# Substitutions in a minibinder against PhnH

The target was alpha-D-ribose 1-methylphosphonate 5-triphosphate synthase subunit PhnH from Xanthobacteraceae.

Target sequence: MTTAFSSPAAPPSEAAQRDQRVFRVLLRALSYPGRVVLLPALPSAPAPLCPALAGLLLGLLDLEAGLWLTPALDCPPIRSFLTYRAAVQFVATPREAVLAVVDDPAGLPPLDAFHPGEPACPERSTTVLLRVPALAGGPAVALRGPGIEATATVAPRVPYGFWDQWARNHARYPLGIDIIMTDGVGLVGLPRSVGRE

Starting minibinder: MIELPGFSYPNVDIRLFETPDRNIRVEVRGKDGRSIVVTFDPRKNRGKRLKQIIAIVQSGPEVKDLDEMRALVRRVTADLLQ

Computed backbone of the complex, before any changes:
Amino acid sequence: MTTAFSSPAAPPSEAAQRDQRVFRVLLRALSYPGRVVLLPALPSAPAPLCPALAGLLLGLLDLEAGLWLTPALDCPPIRSFLTYRAAVQFVATPREAVLAVVDDPAGLPPLDAFHPGEPACPERSTTVLLRVPALAGGPAVALRGPGIEATATVAPRVPYGFWDQWARNHARYPLGIDIIMTDGVGLVGLPRSVGRE
Amino acid sequence: MIELPGFSYPNVDIRLFETPDRNIRVEVRGKDGRSIVVTFDPRKNRGKRLKQIIAIVQSGPEVKDLDEMRALVRRVTADLLQ
Repeated sequence: MTTAFSSPAAPPSEAAQRDQRVFRVLLRALSYPGRVVLLPALPSAPAPLCPALAGLLLGLLDLEAGLWLTPALDCPPIRSFLTYRAAVQFVATPREAVLAVVDDPAGLPPLDAFHPGEPACPERSTTVLLRVPALAGGPAVALRGPGIEATATVAPRVPYGFWDQWARNHARYPLGIDIIMTDGVGLVGLPRSVGRE
Repeated sequence: MIELPGFSYPNVDIRLFETPDRNIRVEVRGKDGRSIVVTFDPRKNRGKRLKQIIAIVQSGPEVKDLDEMRALVRRVTADLLQ
């Protein structure tokens, strides 16, 4: 009889463990759209970049990510913070973005300004990390799509006209962008496959 | 392996696992019991890997059978085929 032992691998660094926890939270939020998923504890970042956006961003950055920062975040302290911690390629326009970070819905470009991906490479589309004032208390909408059993009601505080823009984005499926909304504590995922009922 | 949330659709079931070495294993099982397995290393290209996994998961309601899912998985993960 053979007894199998798992040799313990060297534990990943604290930062790597944190990035993996963030990855799992993101996977959950996009797999179960409309559910609020709690973020783990995340380190501070230079204002006005909140810890939630910073942690999500660091969890997703790699050598191939073009990063667009909304103008309110595009300043030397934030760029230095990200460059010191990740391989990042800053891009000048939303269209070039693989990742986009928006700290306030008032600064959110039209959704069609981002990159909707390509048929051969749907993962090229822009993922938008959007901080909102609250994940509740805005106009309520019912969502339907993969990962939702019947419907899911969400009420994030988003700008007027946001849901009409989202409907146009969803209509481009399998192309389109994905949005991750955070209020600093939790996440709600809004993948392109999910639409307003 | 640690199982993550799973998805049951009319023609396929999709289950996600975290492996002991911290990879994400995606298992798609057809109604006939056959399955497809693809494993992602999220330590590199994490954003791309996330979107590939989500594309597979979100296609579940629309695929008619496991063969259609296999074709989609092959297309979505073409960069993993060396």

All structures and effects on binding described here were predicted by computation, and none was measured in a laboratory.

## p.Pro61Ala

Binder Pro61, in the first helix, rested against target Pro146. Changing it to alanine was expected to help, and the substitution was kept. Ala61 only grazed Pro146, while binder Glu62 gained contact with target Tyr173. Alanine may have suited the helix better, since proline lacks a backbone hydrogen-bond donor.

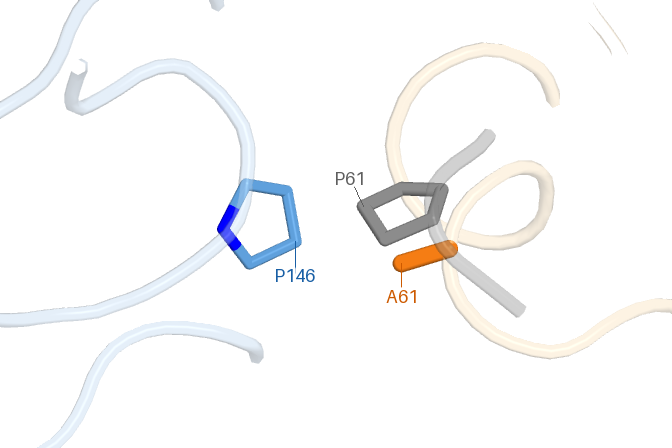
Binder p.Pro61Ala beside target Pro146, with the old side chain gray, the new one orange and the target blue. Dashes in these pictures mark polar contacts in a single prediction; some don't hold up in repeat predictions, and the text doesn't count them.

## p.Ile54Met

In the same helix, Ile54 lay against target Leu30 and Ser31. With methionine there, predicted affinity decreased, so isoleucine stayed. Met54 held only Leu30, and binder Ile53 lost target Leu27, suggesting that the longer, flexible side chain fitted less snugly.

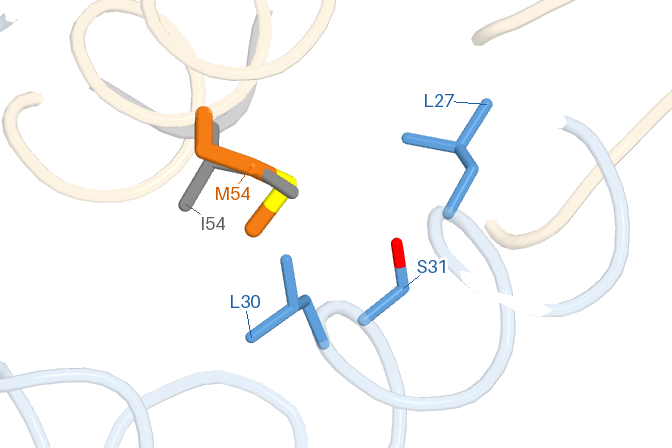
Binder p.Ile54Met with target Leu27, Leu30 and Ser31.

## p.Pro5Val and p.Gly47Leu

Pro5, in the binder's first strand, contacted target Tyr32, while helical Gly47 scarcely reached target Leu60 and Asp62. The pair brought a predicted gain and was carried forward. Val5 met target Ser31 and Tyr32, and Leu47 nestled against target Leu60, Val98, Leu99 and Thr127. Binder Leu4 and Gly6 gained backbone hydrogen bonds to target Arg28 and Tyr32, respectively. Leu47 plausibly helped by covering a largely hydrophobic patch, but neither substitution was tested alone.

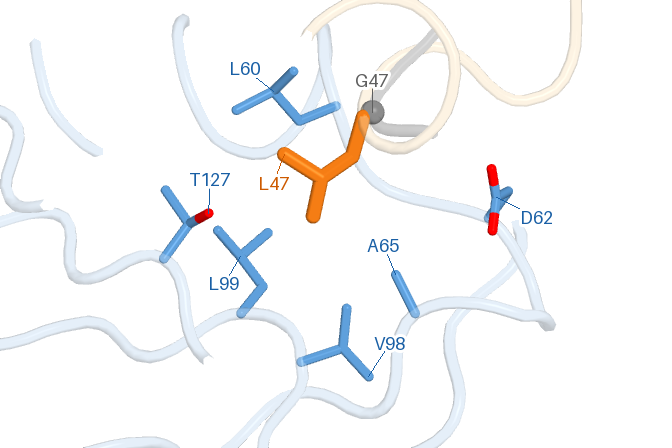
Binder p.Gly47Leu with target Leu60, Val98, Leu99 and Thr127.

## p.Gly6Leu, p.Lys48Ser, p.Leu50Phe and p.Ile53Lys

Binder Gly6 made a backbone hydrogen bond to target Tyr32. In the first helix, Lys48 brushed target Glu64, Leu50 contacted target Phe23, Leu26, Leu27 and Leu30, and Ile53 shared Phe23 and Leu27. The predicted loss was large, and the variant was dropped. Phe50 kept leucine's partners, but Leu6 lost the hydrogen bond, Lys53 lost Leu27, and Ser48 hardly engaged the target. Extra bulk and charge on a hydrophobic surface may have contributed.

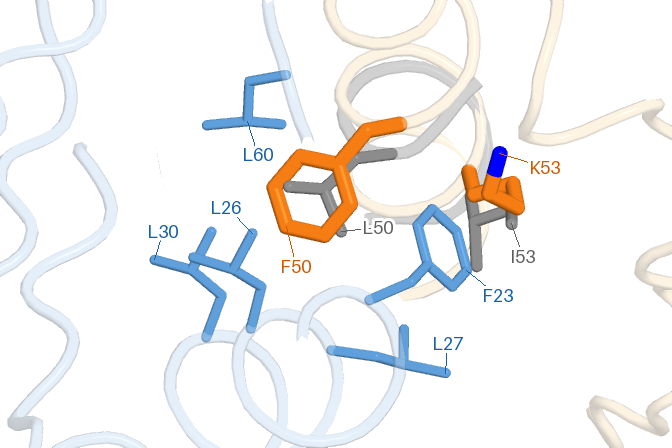
Binder p.Leu50Phe and p.Ile53Lys with target Phe23, Leu26, Leu27 and Leu30.

## p.Pro42Tyr and p.Gln58Asp

The binder's loop residue Pro42 touched target Phe23, and helical Gln58 met target Pro146 and hydrogen-bonded to target Ser193. Predicted affinity was essentially unchanged, and the pair was not adopted. Tyr42 added target Gln20 without evident benefit, while Asp58 reproduced glutamine's contacts.

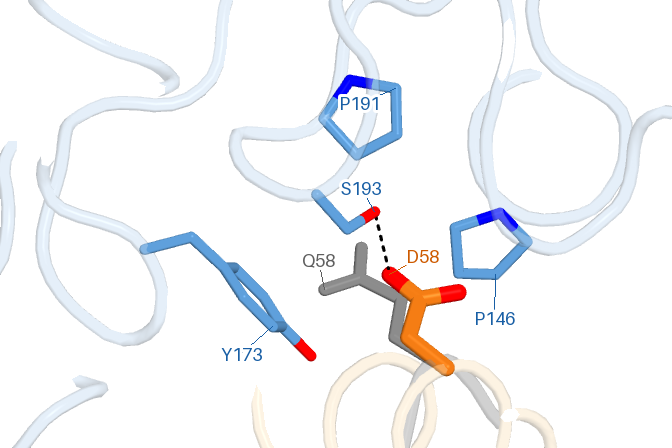
Binder p.Gln58Asp with target Pro146 and Ser193.

## p.Ile2Lys, p.Asn45Leu, p.Val57Ile and p.Gln58Asp

Binder Ile2 (first strand) and Val57 (first helix) had no stable target contacts. Loop residue Asn45 skimmed target Asp62 and Glu64, and Gln58 engaged target Pro146 and Ser193. This variant was expected to enhance affinity and became the best design so far. Leu45 settled against Glu64, Ile57 grazed target Ser31, Lys2 stayed free, and Asp58 preserved the existing contacts. Closer packing may explain the gain, though no single substitution could be credited.

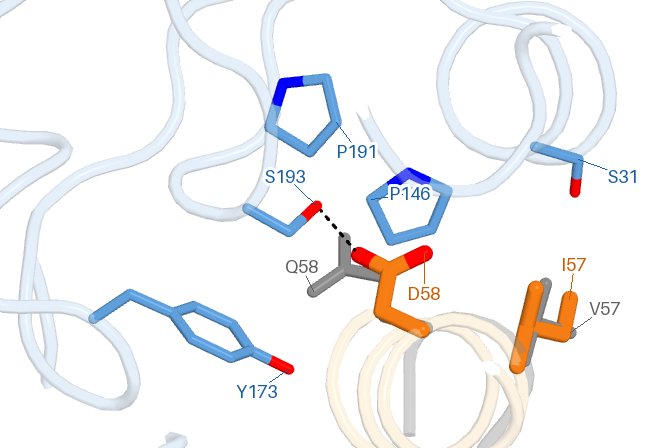
Binder p.Gln58Asp and p.Val57Ile with target Ser31, Pro146 and Ser193.

## p.Arg22Gln

Arg22, in the binder's third strand, made a backbone hydrogen bond to target Arg24, with their positive charges close together. Glutamine left predicted affinity about level and was not kept. It preserved the bond and removed the charge, but binder Leu4 and Ile24 lost their packing with target Arg24, perhaps offsetting any relief.

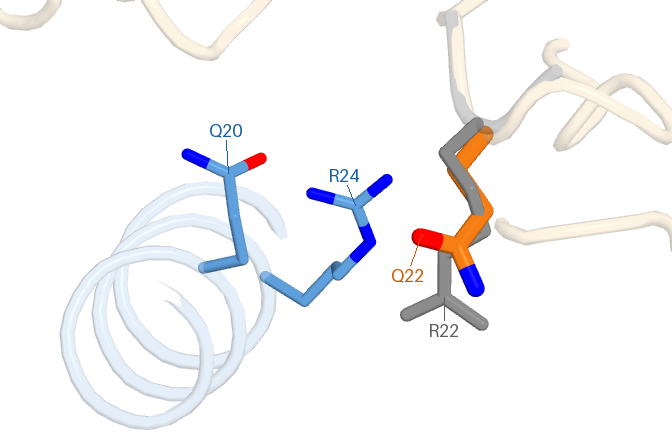
Binder p.Arg22Gln with target Gln20 and Arg24.

## p.Asp58Gln

Binder Asp58 contacted target Pro146 and hydrogen-bonded to target Ser193. Restoring glutamine was expected neither to help nor to hurt, so aspartate remained. Gln58 kept the Ser193 bond without the Pro146 contact, suggesting that a negative charge was unnecessary here.

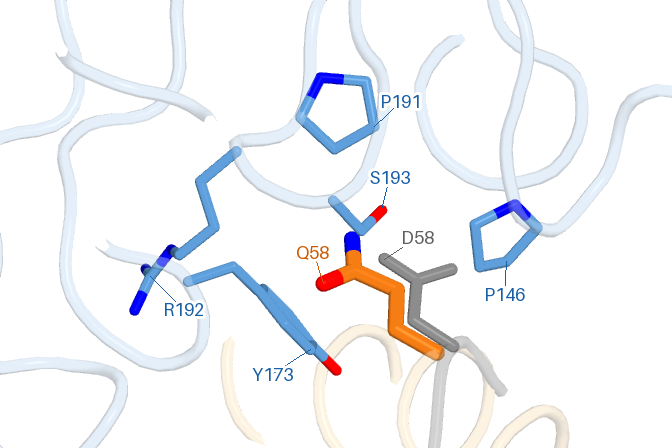
Binder p.Asp58Gln with target Pro146, Arg192 and Ser193.

## p.Arg46Lys

Arg46, in the binder's first helix, leaned on target Phe23 and Gly59 and hydrogen-bonded to the target backbone at Leu58 and Gly59. Lysine produced no clear predicted change and was set aside. It traded the Gly59 bond for a salt bridge to target Asp19 and contact with target Leu60, apparently an even exchange.

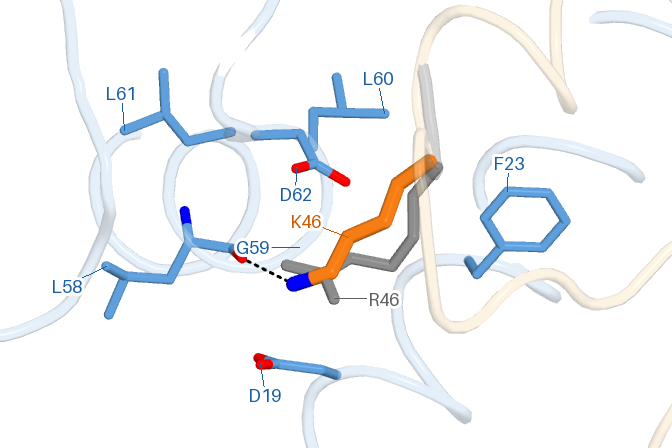
Binder p.Arg46Lys with target Asp19, Phe23, Leu58, Gly59 and Leu60.

## p.Arg22Gln and p.Lys51Leu

Binder Arg22 adjoined target Arg24. Helical Lys51 hydrogen-bonded to the target backbone at Glu123 and Ser125, and to the hydroxyls of target Ser125 and Thr127. The pair was expected to hurt and was discarded. Leu51 made only faint contacts, and Gln22 lost its backbone bond. Since p.Arg22Gln alone had been neutral, the likelier cause was the loss of lysine's polar network, which a hydrocarbon side chain cannot replace.

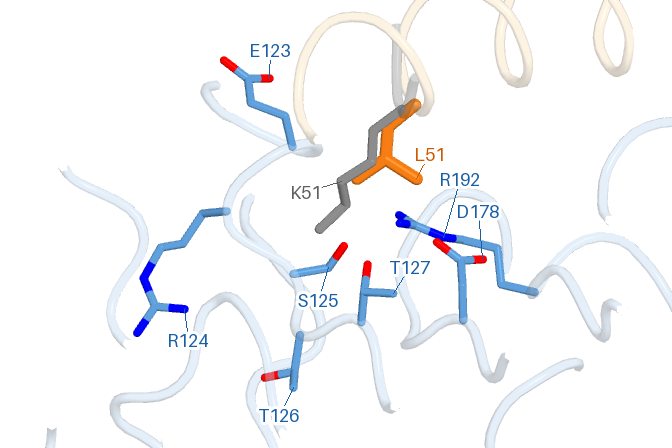
Binder p.Lys51Leu with target Glu123, Ser125, Thr127 and Asp178.

## p.Leu4Met, p.Val5Glu, p.Arg43Ser and p.Asp58Arg

Binder Leu4 engaged target Arg24 and Arg28, and Val5 met target Ser31 and Tyr32. Loop residue Arg43 brushed target Gln20, while Asp58 held target Pro146 and Ser193. Predicted affinity decreased, and none of the substitutions was retained. Glu5 gained a salt bridge to Arg28, but Met4 loosened, Ser43 had no stable partner, and binder Gly6 lost its Tyr32 bond. Arg58 gave up aspartate's contacts and approached target Arg192. Both charge repulsion and a disturbed strand could have contributed.

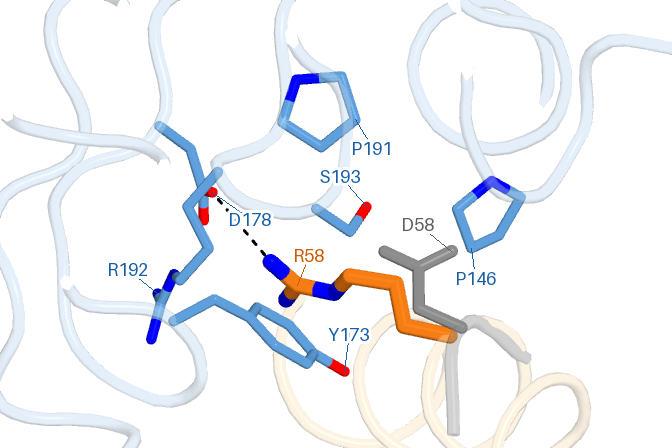
Binder p.Asp58Arg with target Pro146, Arg192 and Ser193.

## p.Leu4Met, p.Ile24Ser, p.Lys51His and p.Ser59Thr

Binder Leu4 contacted target Arg24 and Arg28, and third-strand Ile24 lay against target Phe23 and Arg24. In the first helix, Lys51 held its polar network and Ser59 skimmed target Tyr173. The variant was expected to reduce affinity and was rejected. Met4 kept leucine's contacts and Thr59 changed little, but Ser24 barely reached the target, and His51 bonded to target Glu123 and Thr127 without Ser125. Losses at binder positions 24 and 51 were plausible, unseparated causes.

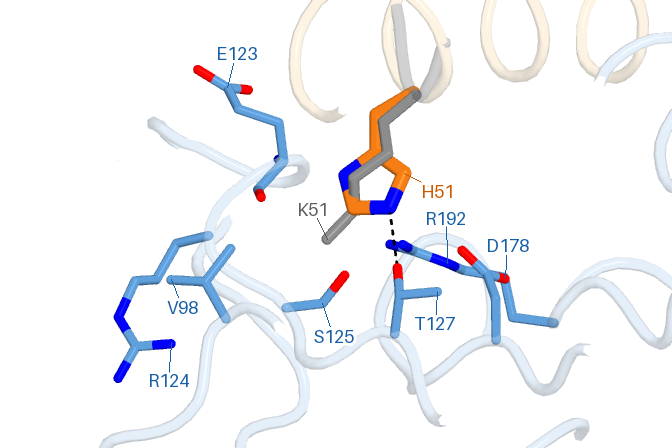
Binder p.Lys51His with target Glu123, Ser125 and Thr127.

## p.Asp58Ser

Serine replaced binder Asp58 beside target Pro146 and Ser193. Predicted affinity held steady, and the best design so far stood. Ser58 still touched Pro146 and hydrogen-bonded to Ser193, so a small polar residue seemed sufficient.

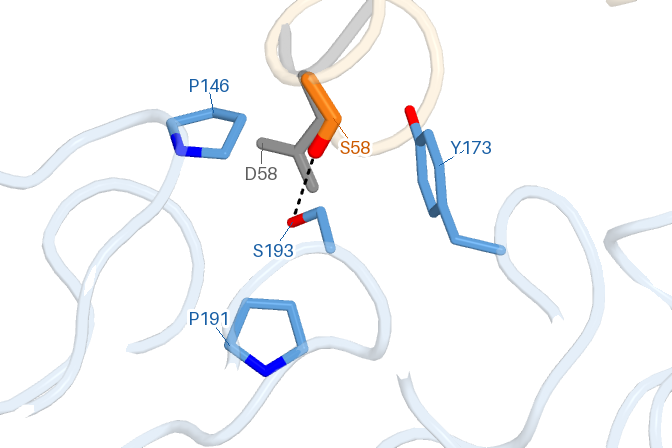
Binder p.Asp58Ser with target Pro146 and Ser193.

## p.Leu4Phe, p.Leu50Lys, p.Ile53Met and p.Glu62Asp

Binder Leu4 engaged target Arg24 and Arg28. Along the first helix, Leu50 covered target Phe23, Leu26, Leu27 and Leu30, Ile53 touched Phe23, and Glu62 grazed target Tyr173. Predicted affinity decreased sharply, and the variant was abandoned. Lys50 kept Phe23 and bonded to the backbone of target Gly59 but lost the leucines, while Met53 disengaged. Phe4 added Leu27, and Asp62 remained peripheral. Uncovering the hydrophobic patch probably mattered, although p.Leu50Lys was never tested alone.

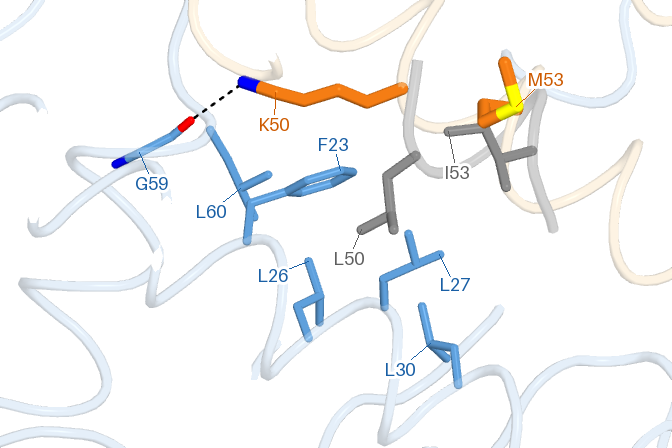
Binder p.Leu50Lys and p.Ile53Met with target Phe23, Leu26, Leu27, Leu30 and Gly59.

## p.Tyr9Phe and p.Arg46Lys

Tyr9, in a binder loop, lightly touched target Pro146 and Gly147, while Arg46 engaged target Phe23, Leu58 and Gly59. There was no appreciable predicted gain or loss, and neither substitution was kept. Phe9 sat more firmly against Pro146 and Lys46 again paired with target Asp19, so the added contacts did not explain the result.

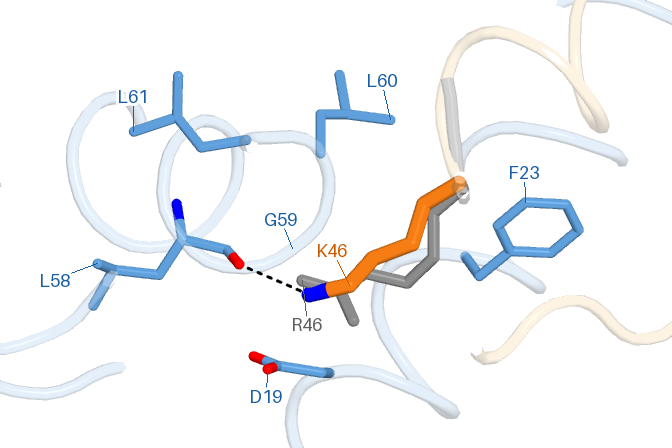
Binder p.Arg46Lys with target Asp19, Phe23 and Leu60.

## p.Glu18Leu

Glu18, in the binder's second strand, formed a salt bridge with target Arg24. Leucine gave similar predicted affinity and was not adopted. It lay against Arg24 instead, while binder Ile24 lost that contact. Either nonpolar packing compensated or the salt bridge had probably contributed little.

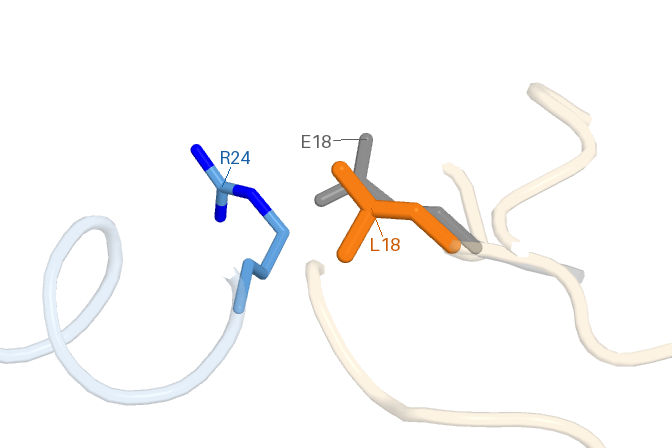
Binder p.Glu18Leu with target Arg24.

## p.Phe7Leu, p.Pro42Lys, p.Arg46Lys and p.Ala71Glu

Phe7, in the binder's first strand, contacted target Ser31, Tyr32 and Gly147. Binder Pro42 and Arg46 shared target Phe23, with Arg46 also bonding to the target backbone, while second-helix Ala71 had no stable contact. Predicted affinity stayed about the same, and the variant was not kept. Leu7 retained Tyr32 and Gly147, Lys42 only brushed target Gln20, Lys46 paired with target Asp19, and Glu71 remained free. Binder Leu45 picked up Phe23, possibly compensating for its neighbors.

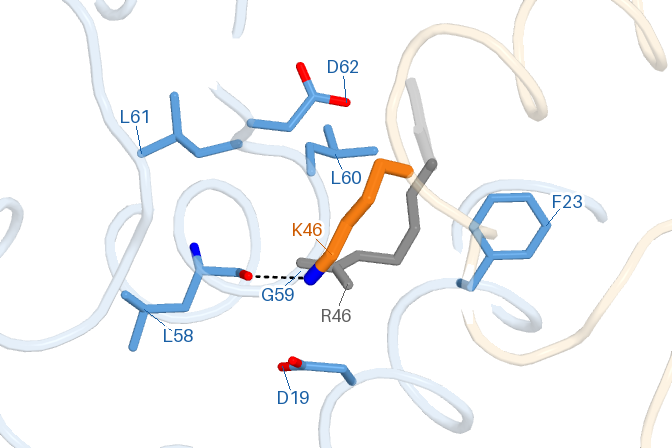
Binder p.Arg46Lys with target Asp19, Phe23, Leu58 and Leu60.

## The final design

The best design overall combined p.Ile2Lys, p.Pro5Val, p.Asn45Leu, p.Gly47Leu, p.Val57Ile, p.Gln58Asp and p.Pro61Ala. It showed a large predicted gain over the start, with a confidently modelled interface.

Final sequence: MKELVGFSYPNVDIRLFETPDRNIRVEVRGKDGRSIVVTFDPRKLRLKRLKQIIAIIDSGAEVKDLDEMRALVRRVTADLLQ

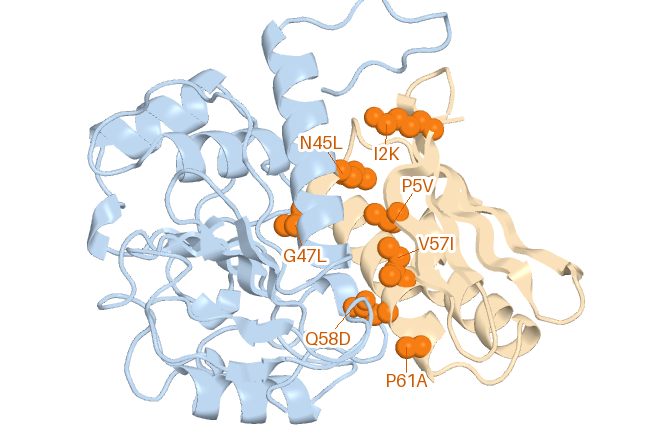
The final complex, with the target pale blue, the binder pale orange and the substituted side chains as orange spheres.

## What the predictions favored

The predictions favored a helix presenting aliphatic side chains: binder Leu50, Ile53 and Ile54 over the patch formed by target Phe23, Leu26, Leu27 and Leu30, and binder Leu47 against target Leu60, Val98 and Leu99. Both large predicted losses altered binder positions 50 and 53, among others, which argued for caution with lysine at either or phenylalanine at 50. Methionine at 54 was expected to hurt even alone.

Around this core, the favored polar residues were binder Lys51 for hydrogen bonds to target Glu123, Ser125 and Thr127, arginine or lysine at 46, and aspartate, glutamine or serine at 58 for target Ser193. Alanine was preferred to proline at 61. The binder's first strand supplied nonpolar contacts and backbone bonds to target Arg28 and Tyr32, while binder positions 18, 22 and 42 tolerated change.

Leucine or histidine at binder position 51, arginine at 58, serine at 24, glutamate at 5 and leucine at 6 appeared only in combined variants with lower predicted affinity, so the predictions tentatively favored avoiding them.